Researcher: The target is a Burkholderiales VapC family toxin, from a type II toxin-antitoxin system: MCSTPTSCRNSGTAKPNPSAAVREWAASVPQSSFFLSAITVLELETGILRLERREPPQGGALRRWFDGLRDAFDGRILPFDDRAAMLCAPMHVPDPKDYRDAMIAATAIAHRFTLVTRNVRDFEQTAVKLFDPWTGGR
The starting 64-residue minibinder is: MSPLEKLARAGFSPALFVPDPGDPDDNPAAREAARRAARRSPRSRRRFRRQLLQLLDLMSAEAQ
Where does it sit?

Modeller: Binder residues 16 to 19 form a strand hydrogen-bonded to target Phe35, Thr114 and Val116. Its first helix lies against target Leu62, its second against Phe35, and its third runs past Phe73 and Trp65 to Trp134. Every structure and binding outcome here is computed rather than measured.

Researcher: If the binder carried p.Leu4Val, p.Phe48Tyr and p.Ala63Ser, would it lose grip?

Modeller: Yes, its predicted grip loosens, so the parent sequence stays. In the first helix, the shorter Val4 loses target Trp65. In the third, Tyr48 hydrogen-bonds to target Gln31 and Arg76 but leaves Phe34, while Ser63 still meets Arg118. Lost hydrophobic contact may outweigh the new bonds.

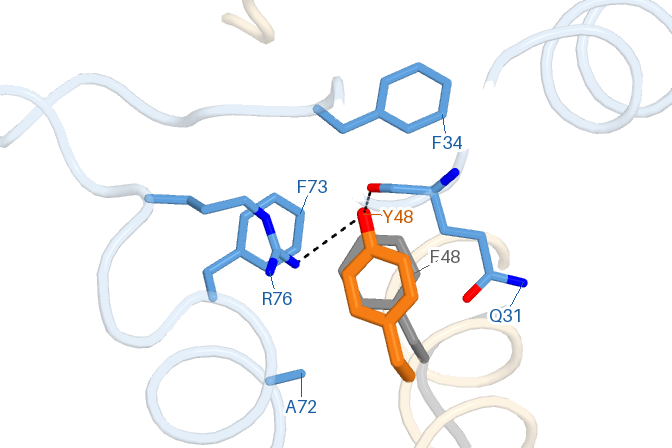
Binder p.Phe48Tyr near target Gln31, Phe34 and Arg76, with the old side chain gray, the new orange and the target blue. Here and below, any dashes link polar atoms that lie close in one sampled model; the discussion ignores those that don't recur across predictions.

Researcher: Good or bad for binding: p.Ala15Glu, p.Asp57Arg and p.Ser60Glu?

Modeller: Good, by prediction, and this mutant becomes the parent sequence. Just before the strand, Glu15 hydrogen-bonds to target Thr40 and reaches Leu115 and Phe123, despite the like-charged Glu43 nearby. In the third helix, Arg57 trades a salt bridge with target Arg23 for contact with Pro18. Glu60 keeps its bonds to target Arg118 and Trp134, adding Pro18 and the Ser19 backbone. Longer reach may help, though the credit is shared.

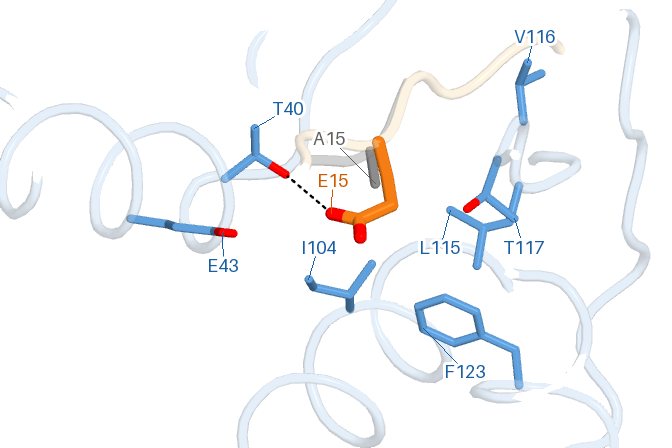
Binder p.Ala15Glu near target Thr40, Glu43, Leu115 and Phe123.

Researcher: Do p.Ala10Glu, p.Phe17Tyr and p.Pro24Arg leave affinity intact?

Modeller: Yes, predicted affinity is intact, and the parent sequence is retained. Tyr17 fills the same largely hydrophobic pocket as phenylalanine, adding hydrogen bonds to target Ser37 and Ile104. Glu10 gains a salt bridge with target Arg54, and the loop's Arg24 meets target Pro30, without net benefit.

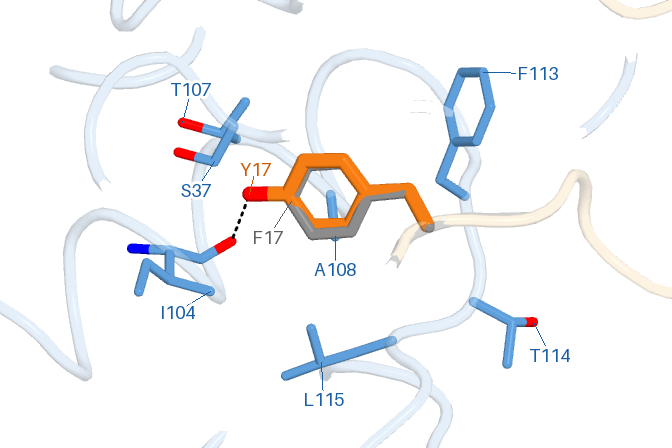
Binder p.Phe17Tyr near target Ser37, Ile104 and Phe113.

Researcher: Are p.Pro14Lys, p.Asp20Ser and p.Leu56Thr bad news for binding?

Modeller: Yes, predicted binding suffers badly, so they are dropped. Ser20, just past the strand, keeps its hydrogen bonds but loses the salt bridge to target Lys129. Thr56, smaller and more polar than leucine, holds target Val22 but loses Pro18. Lys14 makes only glancing contact. Any of them could contribute.

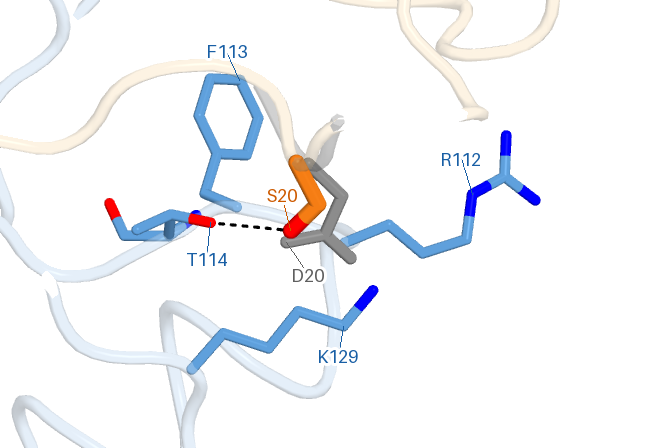
Binder p.Asp20Ser near target Arg112, Thr114 and Lys129.

Researcher: Do p.Leu4Met, p.Val18Leu and p.Gln51Leu reduce affinity?

Modeller: No, predicted affinity stays about as it is, as does the parent sequence. Met4 touches target Leu62 as well as Trp65, and the strand's Leu18 extends to target Trp25 and Val29. Leu51 cannot make glutamine's hydrogen bond to target Trp65, so gains and losses may cancel.

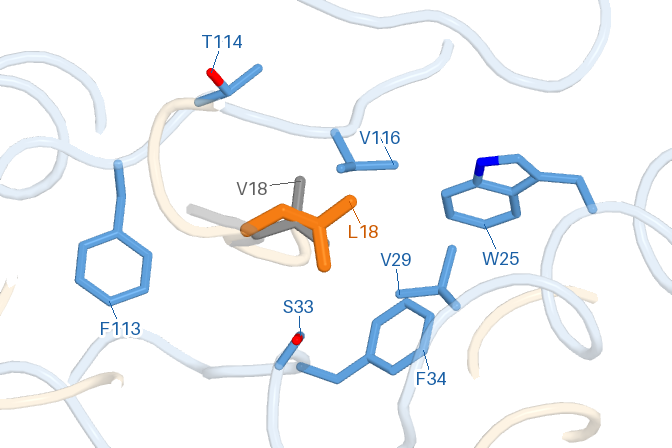
Binder p.Val18Leu near target Trp25, Val29 and Phe34.

Researcher: Will p.Asp23Met, p.Asn27Asp and p.Leu55Tyr let the binder engage more strongly?

Modeller: No, far less strongly in the prediction, and none is kept. The loop's Asn27 bonds to the backbone of target His111 and Arg112; Asp27, lacking the amide donor, engages only His111, perhaps loosening that loop. Tyr55 exchanges target Trp65 for Leu36 and Thr40. Position 23 has no lasting contact either way.

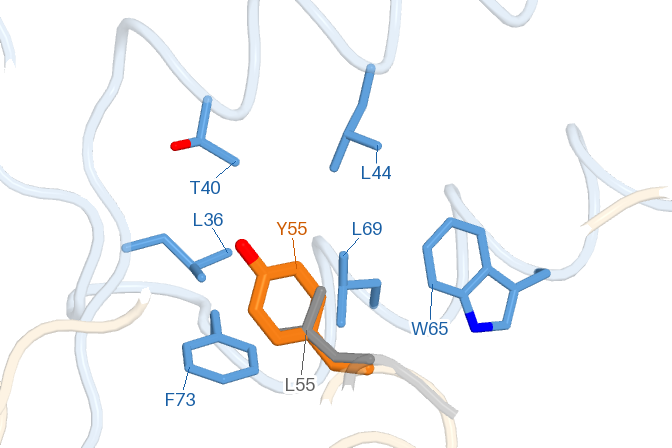
Binder p.Leu55Tyr near target Leu36, Thr40 and Trp65.

Researcher: Would a mutant with p.Pro3Ala, p.Ser13Ala and p.Asp20Ala lose grip?

Modeller: No, its modelled grip is about the same, and the parent sequence stands. Ala3 keeps target Gln58 and Leu62. Ala13 swaps a hydrogen bond to target Asn119 for a backbone bond to Arg100. Ala20 gives up aspartate's hydrogen bonds and salt bridge, suggesting that losing that bridge does not by itself explain the Ser20 mutant.

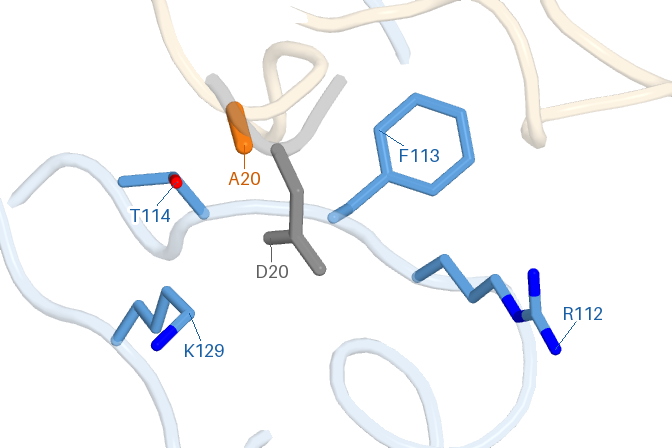
Binder p.Asp20Ala near target Arg112, Thr114 and Lys129.

Researcher: Good or bad: p.Phe17Glu, p.Phe48Leu and p.Leu56Met?

Modeller: Bad for predicted binding, so they are discarded. Glu17 keeps the strand pairing but loses target Ile104, Thr107 and Ala108, and a charge probably suits that greasy pocket poorly. Leu48 loses target Phe34 and Arg76. Met56 shifts from target Pro18 and Val22 toward Trp25, Ala26 and Phe34.

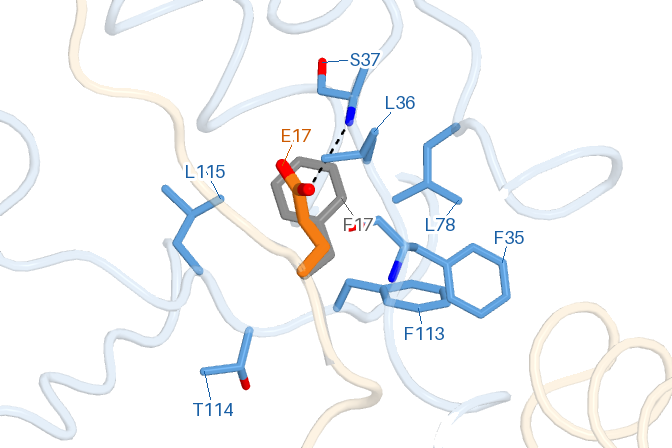
Binder p.Phe17Glu near target Phe35, Leu78 and Leu115.

Researcher: Does affinity survive p.Ala37Glu, p.Leu52Pro and p.Leu56Val?

Modeller: No, predicted affinity drops steeply, and the parent sequence stays. Pro52 still touches target Phe34, but proline lacks the backbone hydrogen a helix needs and may strain the third helix. Val56, like threonine, loses target Pro18. Glu37 merely settles against target Ser32.

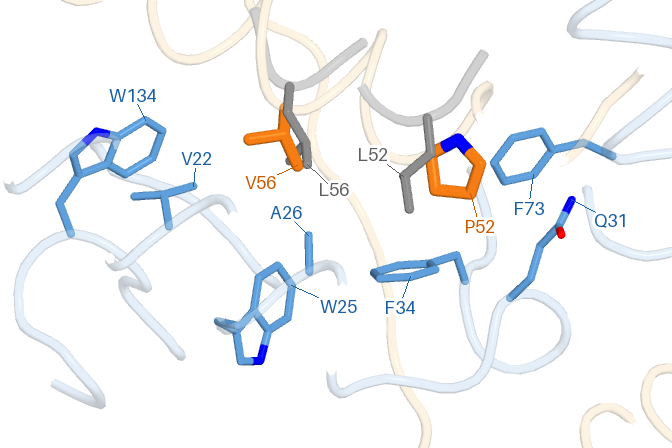
Binder p.Leu56Val and p.Leu52Pro near target Val22, Gln31 and Phe34.

Researcher: Are p.Ser2Asp, p.Ser13Asn and p.Glu15Ile bad news?

Modeller: No, the predicted news is neutral, and they are not adopted. Asp2 only grazes the target, and Asn13 preserves the bond to target Asn119. Ile15 loses the bond to target Thr40 and the like-charge encounter with Glu43, but keeps Ile104, Leu115 and Phe123. Filling that space may matter more than charge.

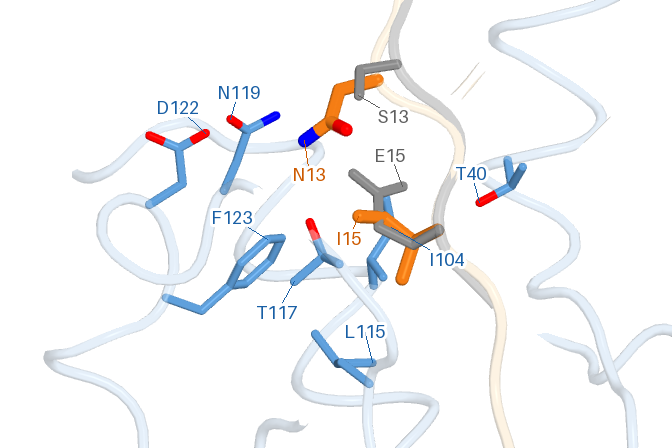
Binder p.Glu15Ile and p.Ser13Asn near target Ile104, Asn119 and Phe123.

Researcher: Do p.Glu15Asp, p.Gln51Ser and p.Met59Leu reduce affinity?

Modeller: Yes, they reduce predicted affinity and are left behind. Asp15, one carbon shorter, bonds to target Thr117 but misses Phe123. Ser51 loses the bond to target Trp65, and Leu59, late in the third helix, keeps target Trp134 but loses Val116. Reduced reach is a plausible common cause.

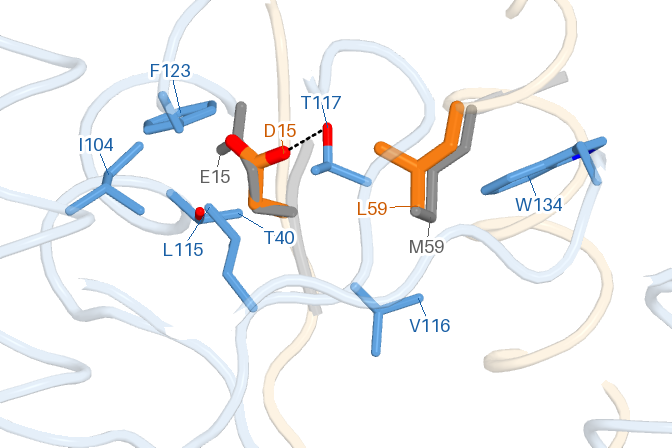
Binder p.Glu15Asp and p.Met59Leu near target Val116, Phe123 and Trp134.

Researcher: Will p.Ser2Tyr, p.Pro19Trp and p.Met59Ile strengthen engagement?

Modeller: No, modelled engagement is weaker, so the parent sequence holds. Tyr2 finds target Lys15 and Pro16. Trp19 keeps target Phe113 and gains backbone bonds to Ser33, but gives up proline's rigidity, which may shape the strand's end. Ile59 also loses target Val116.

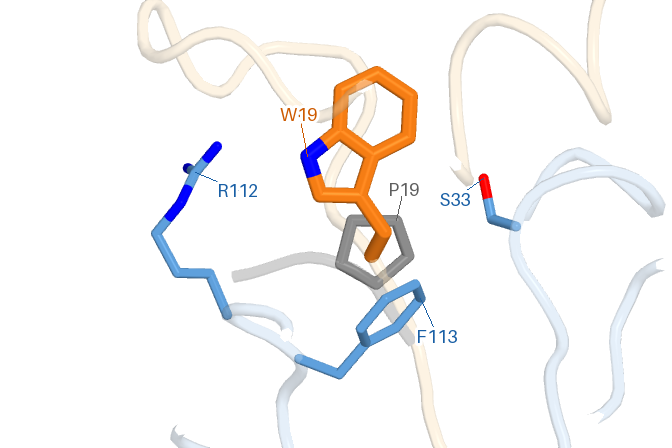
Binder p.Pro19Trp near target Ser33 and Phe113.

Researcher: Would the binder lose grip with p.Met1Leu, p.Pro19Met and p.Met59Lys?

Modeller: Yes, its predicted grip loosens greatly, and none carries forward. Position 1 stays peripheral. Met19 keeps proline's partners and adds a backbone bond to target Ser33. Lys59 bonds to the target Val116 backbone but places a charge beside Trp134. The contacts don't explain so large a loss.

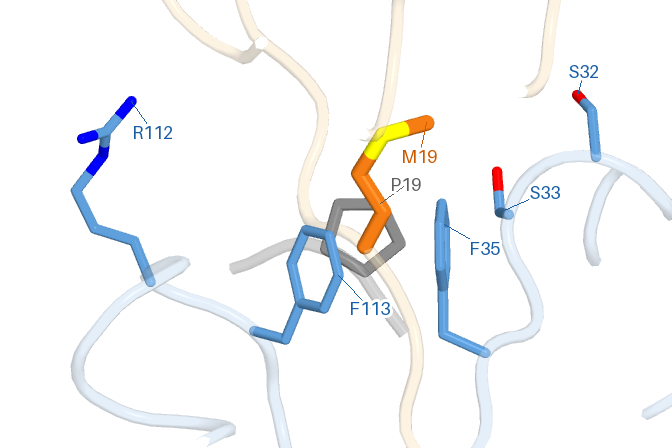
Binder p.Pro19Met near target Ser33 and Phe113.

Researcher: Good or bad: p.Ala33Ser, p.Gln51Asn and p.Leu55Phe?

Modeller: Neither, in the prediction, so the parent sequence is unchanged. In the second helix, Ser33 adds a bond to the target Ser32 backbone. Phe55 keeps target Trp65 and Leu69 while reaching Leu36 and Thr40, so a ring seems to fit. Asn51 loses the bond to target Trp65, which again looks dispensable.

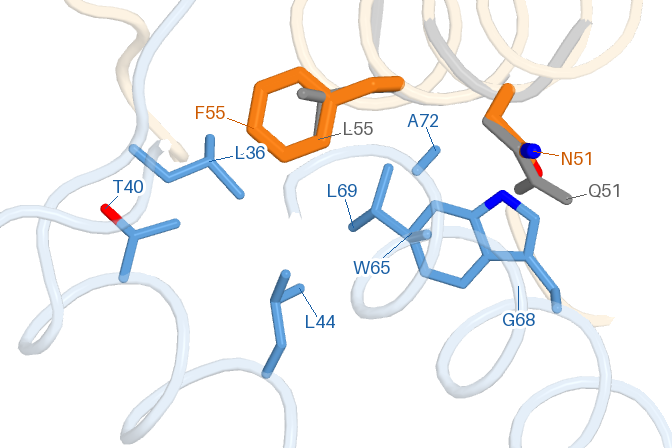
Binder p.Leu55Phe and p.Gln51Asn near target Leu36, Trp65 and Leu69.

Researcher: Do p.Phe12Ile, p.Pro24Arg and p.Ala63Gly leave affinity intact?

Modeller: Predicted affinity actually increases, making this mutant the parent sequence. The loop's Ile12 leaves target Glu43, Thr46 and Gly47 for Leu44, plausibly a better hydrophobic match. Arg24 meets target Pro30, as it did in an earlier neutral mutant, and Gly63 only brushes the target. No single mutation can claim the gain.

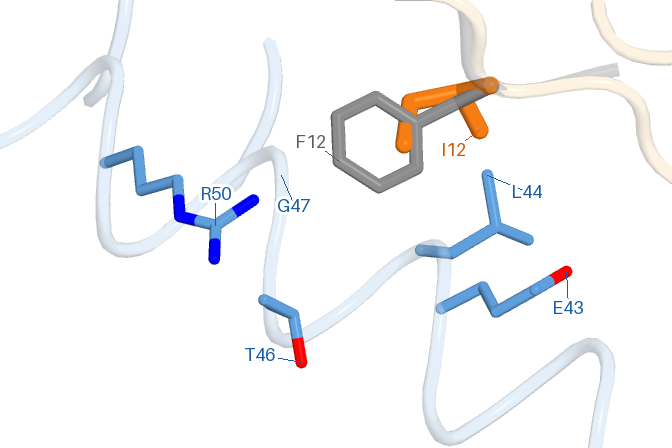
Binder p.Phe12Ile near target Glu43, Leu44 and Gly47.

Researcher: Are p.Leu7Val, p.Leu16Ser and p.Arg40Lys bad news?

Modeller: Yes, modelled binding suffers severely, and they are dropped. Ser16 keeps its backbone pairing with target Val116 and bonds to Phe35, but abandons Phe34 and Phe73, probably leaving a hydrophobic gap. Val7 loses target Gly47, and Lys40 loses the bond to target Gln31.

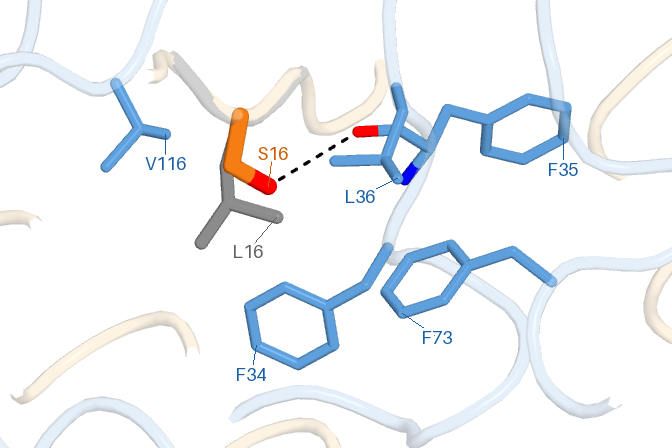
Binder p.Leu16Ser near target Phe34, Phe73 and Val116.

Researcher: Do p.Ser13Glu, p.Pro19Ala and p.Gly63Ala reduce affinity?

Modeller: Yes, predicted affinity falls, so the parent sequence stays. Glu13 loses the bond to target Asn119 and approaches Asp122, which may repel it. Ala19 keeps proline's partners, but neighbouring binder Asp20 loses target Arg112, consistent with proline organising this stretch. Ala63 makes no stable contact.

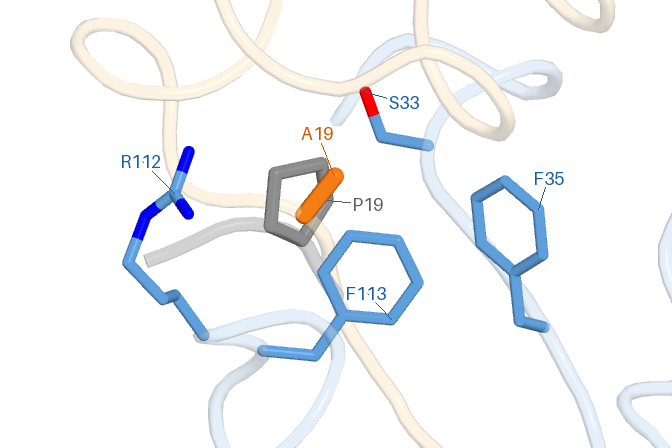
Binder p.Pro19Ala near target Ser33, Arg112 and Phe113.

Researcher: Will p.Ala10Glu, p.Ala34Arg and p.Leu55Tyr give stronger engagement?

Modeller: No, predicted engagement is about as strong, and they are not kept. Glu10 again pairs with target Arg54, while Arg34 only skims target Ser32. Tyr55 here keeps target Trp65 and Leu69 and adds Leu36. Tyrosine can apparently fit, shifting suspicion for the earlier Tyr55 mutant toward its loop mutations.

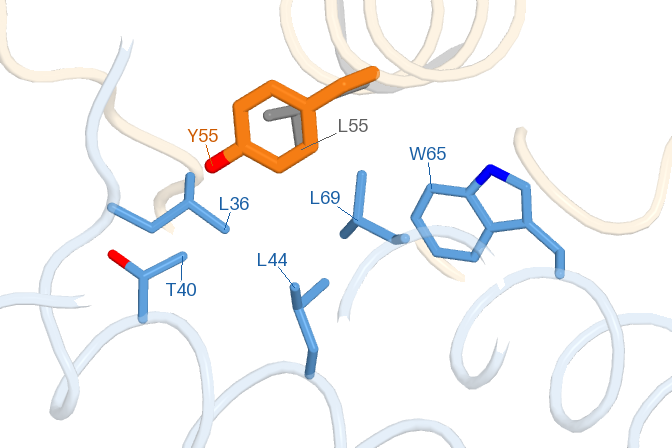
Binder p.Leu55Tyr near target Leu36, Trp65 and Leu69.

Researcher: Would p.Leu16Ser, p.Arg49Lys and p.Glu60Arg cost the binder its grip?

Modeller: Its predicted grip loosens sharply, and the parent sequence is retained. Ser16 again loses target Phe34 and Phe73. Arg60 forfeits glutamate's bonds to target Ser19, Arg118 and Trp134, while position 49 stays marginal. Both Ser16 mutants fare very poorly, implicating that mutation without isolating it.

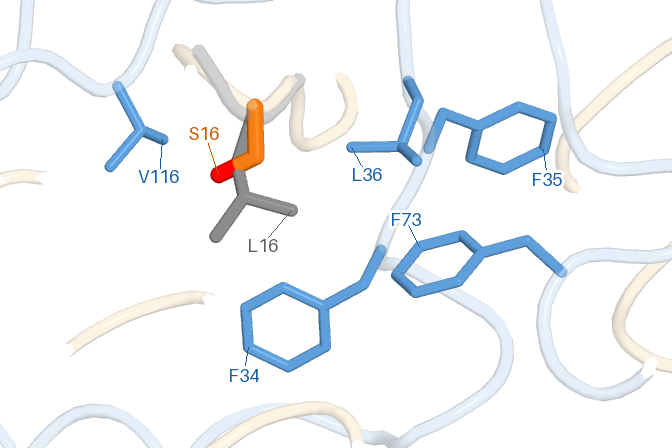
Binder p.Leu16Ser near target Phe34, Phe73 and Val116.

Researcher: Which design comes out best overall?

Modeller: The one carrying p.Phe12Ile, p.Ala15Glu, p.Pro24Arg, p.Asp57Arg, p.Ser60Glu and p.Ala63Gly. It has a confidently modelled interface and is predicted to bind better than the start: MSPLEKLARAGISPELFVPDPGDRDDNPAAREAARRAARRSPRSRRRFRRQLLQLLRLMEAEGQ

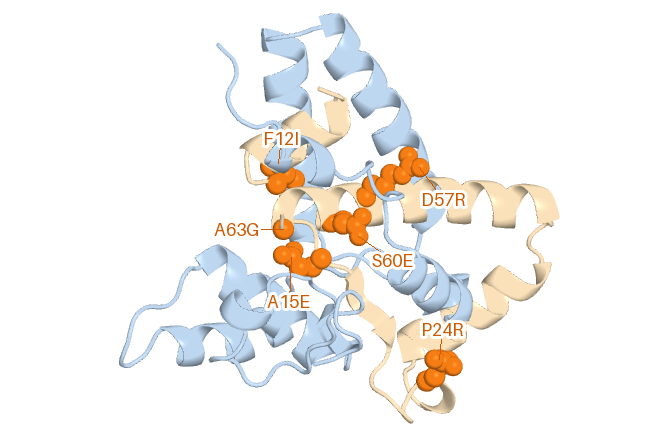
The final complex, with the target pale blue, the binder pale orange and side chains differing from the start as orange spheres.

Researcher: What does this target want from a binder?

Modeller: With the caveat that mutations always come in groups, the predictions favor a paired strand with hydrophobic anchors: binder Leu16 against target Phe34 and Phe73, phenylalanine or tyrosine at 17 in the pocket by target Ile104 and Leu115, and proline at 19. Before the strand, they favor Ile12 and a side chain at 15 that reaches target Phe123, such as glutamate or isoleucine.

Along the binder's third helix, they favor Phe48, Leu52, Leu56 and Met59, with Glu60 bonding near target Trp134. Position 55 accepts leucine or an aromatic ring, while the polar contacts of Asp20 and Gln51 appear optional. The predictions disfavor serine at 16, a charge at 17, acids replacing Ser13 or Asn27, proline within the third helix, smaller side chains at 56 and arginine at 60. Extra hydrogen bonds seem a poor trade for lost hydrophobic contact.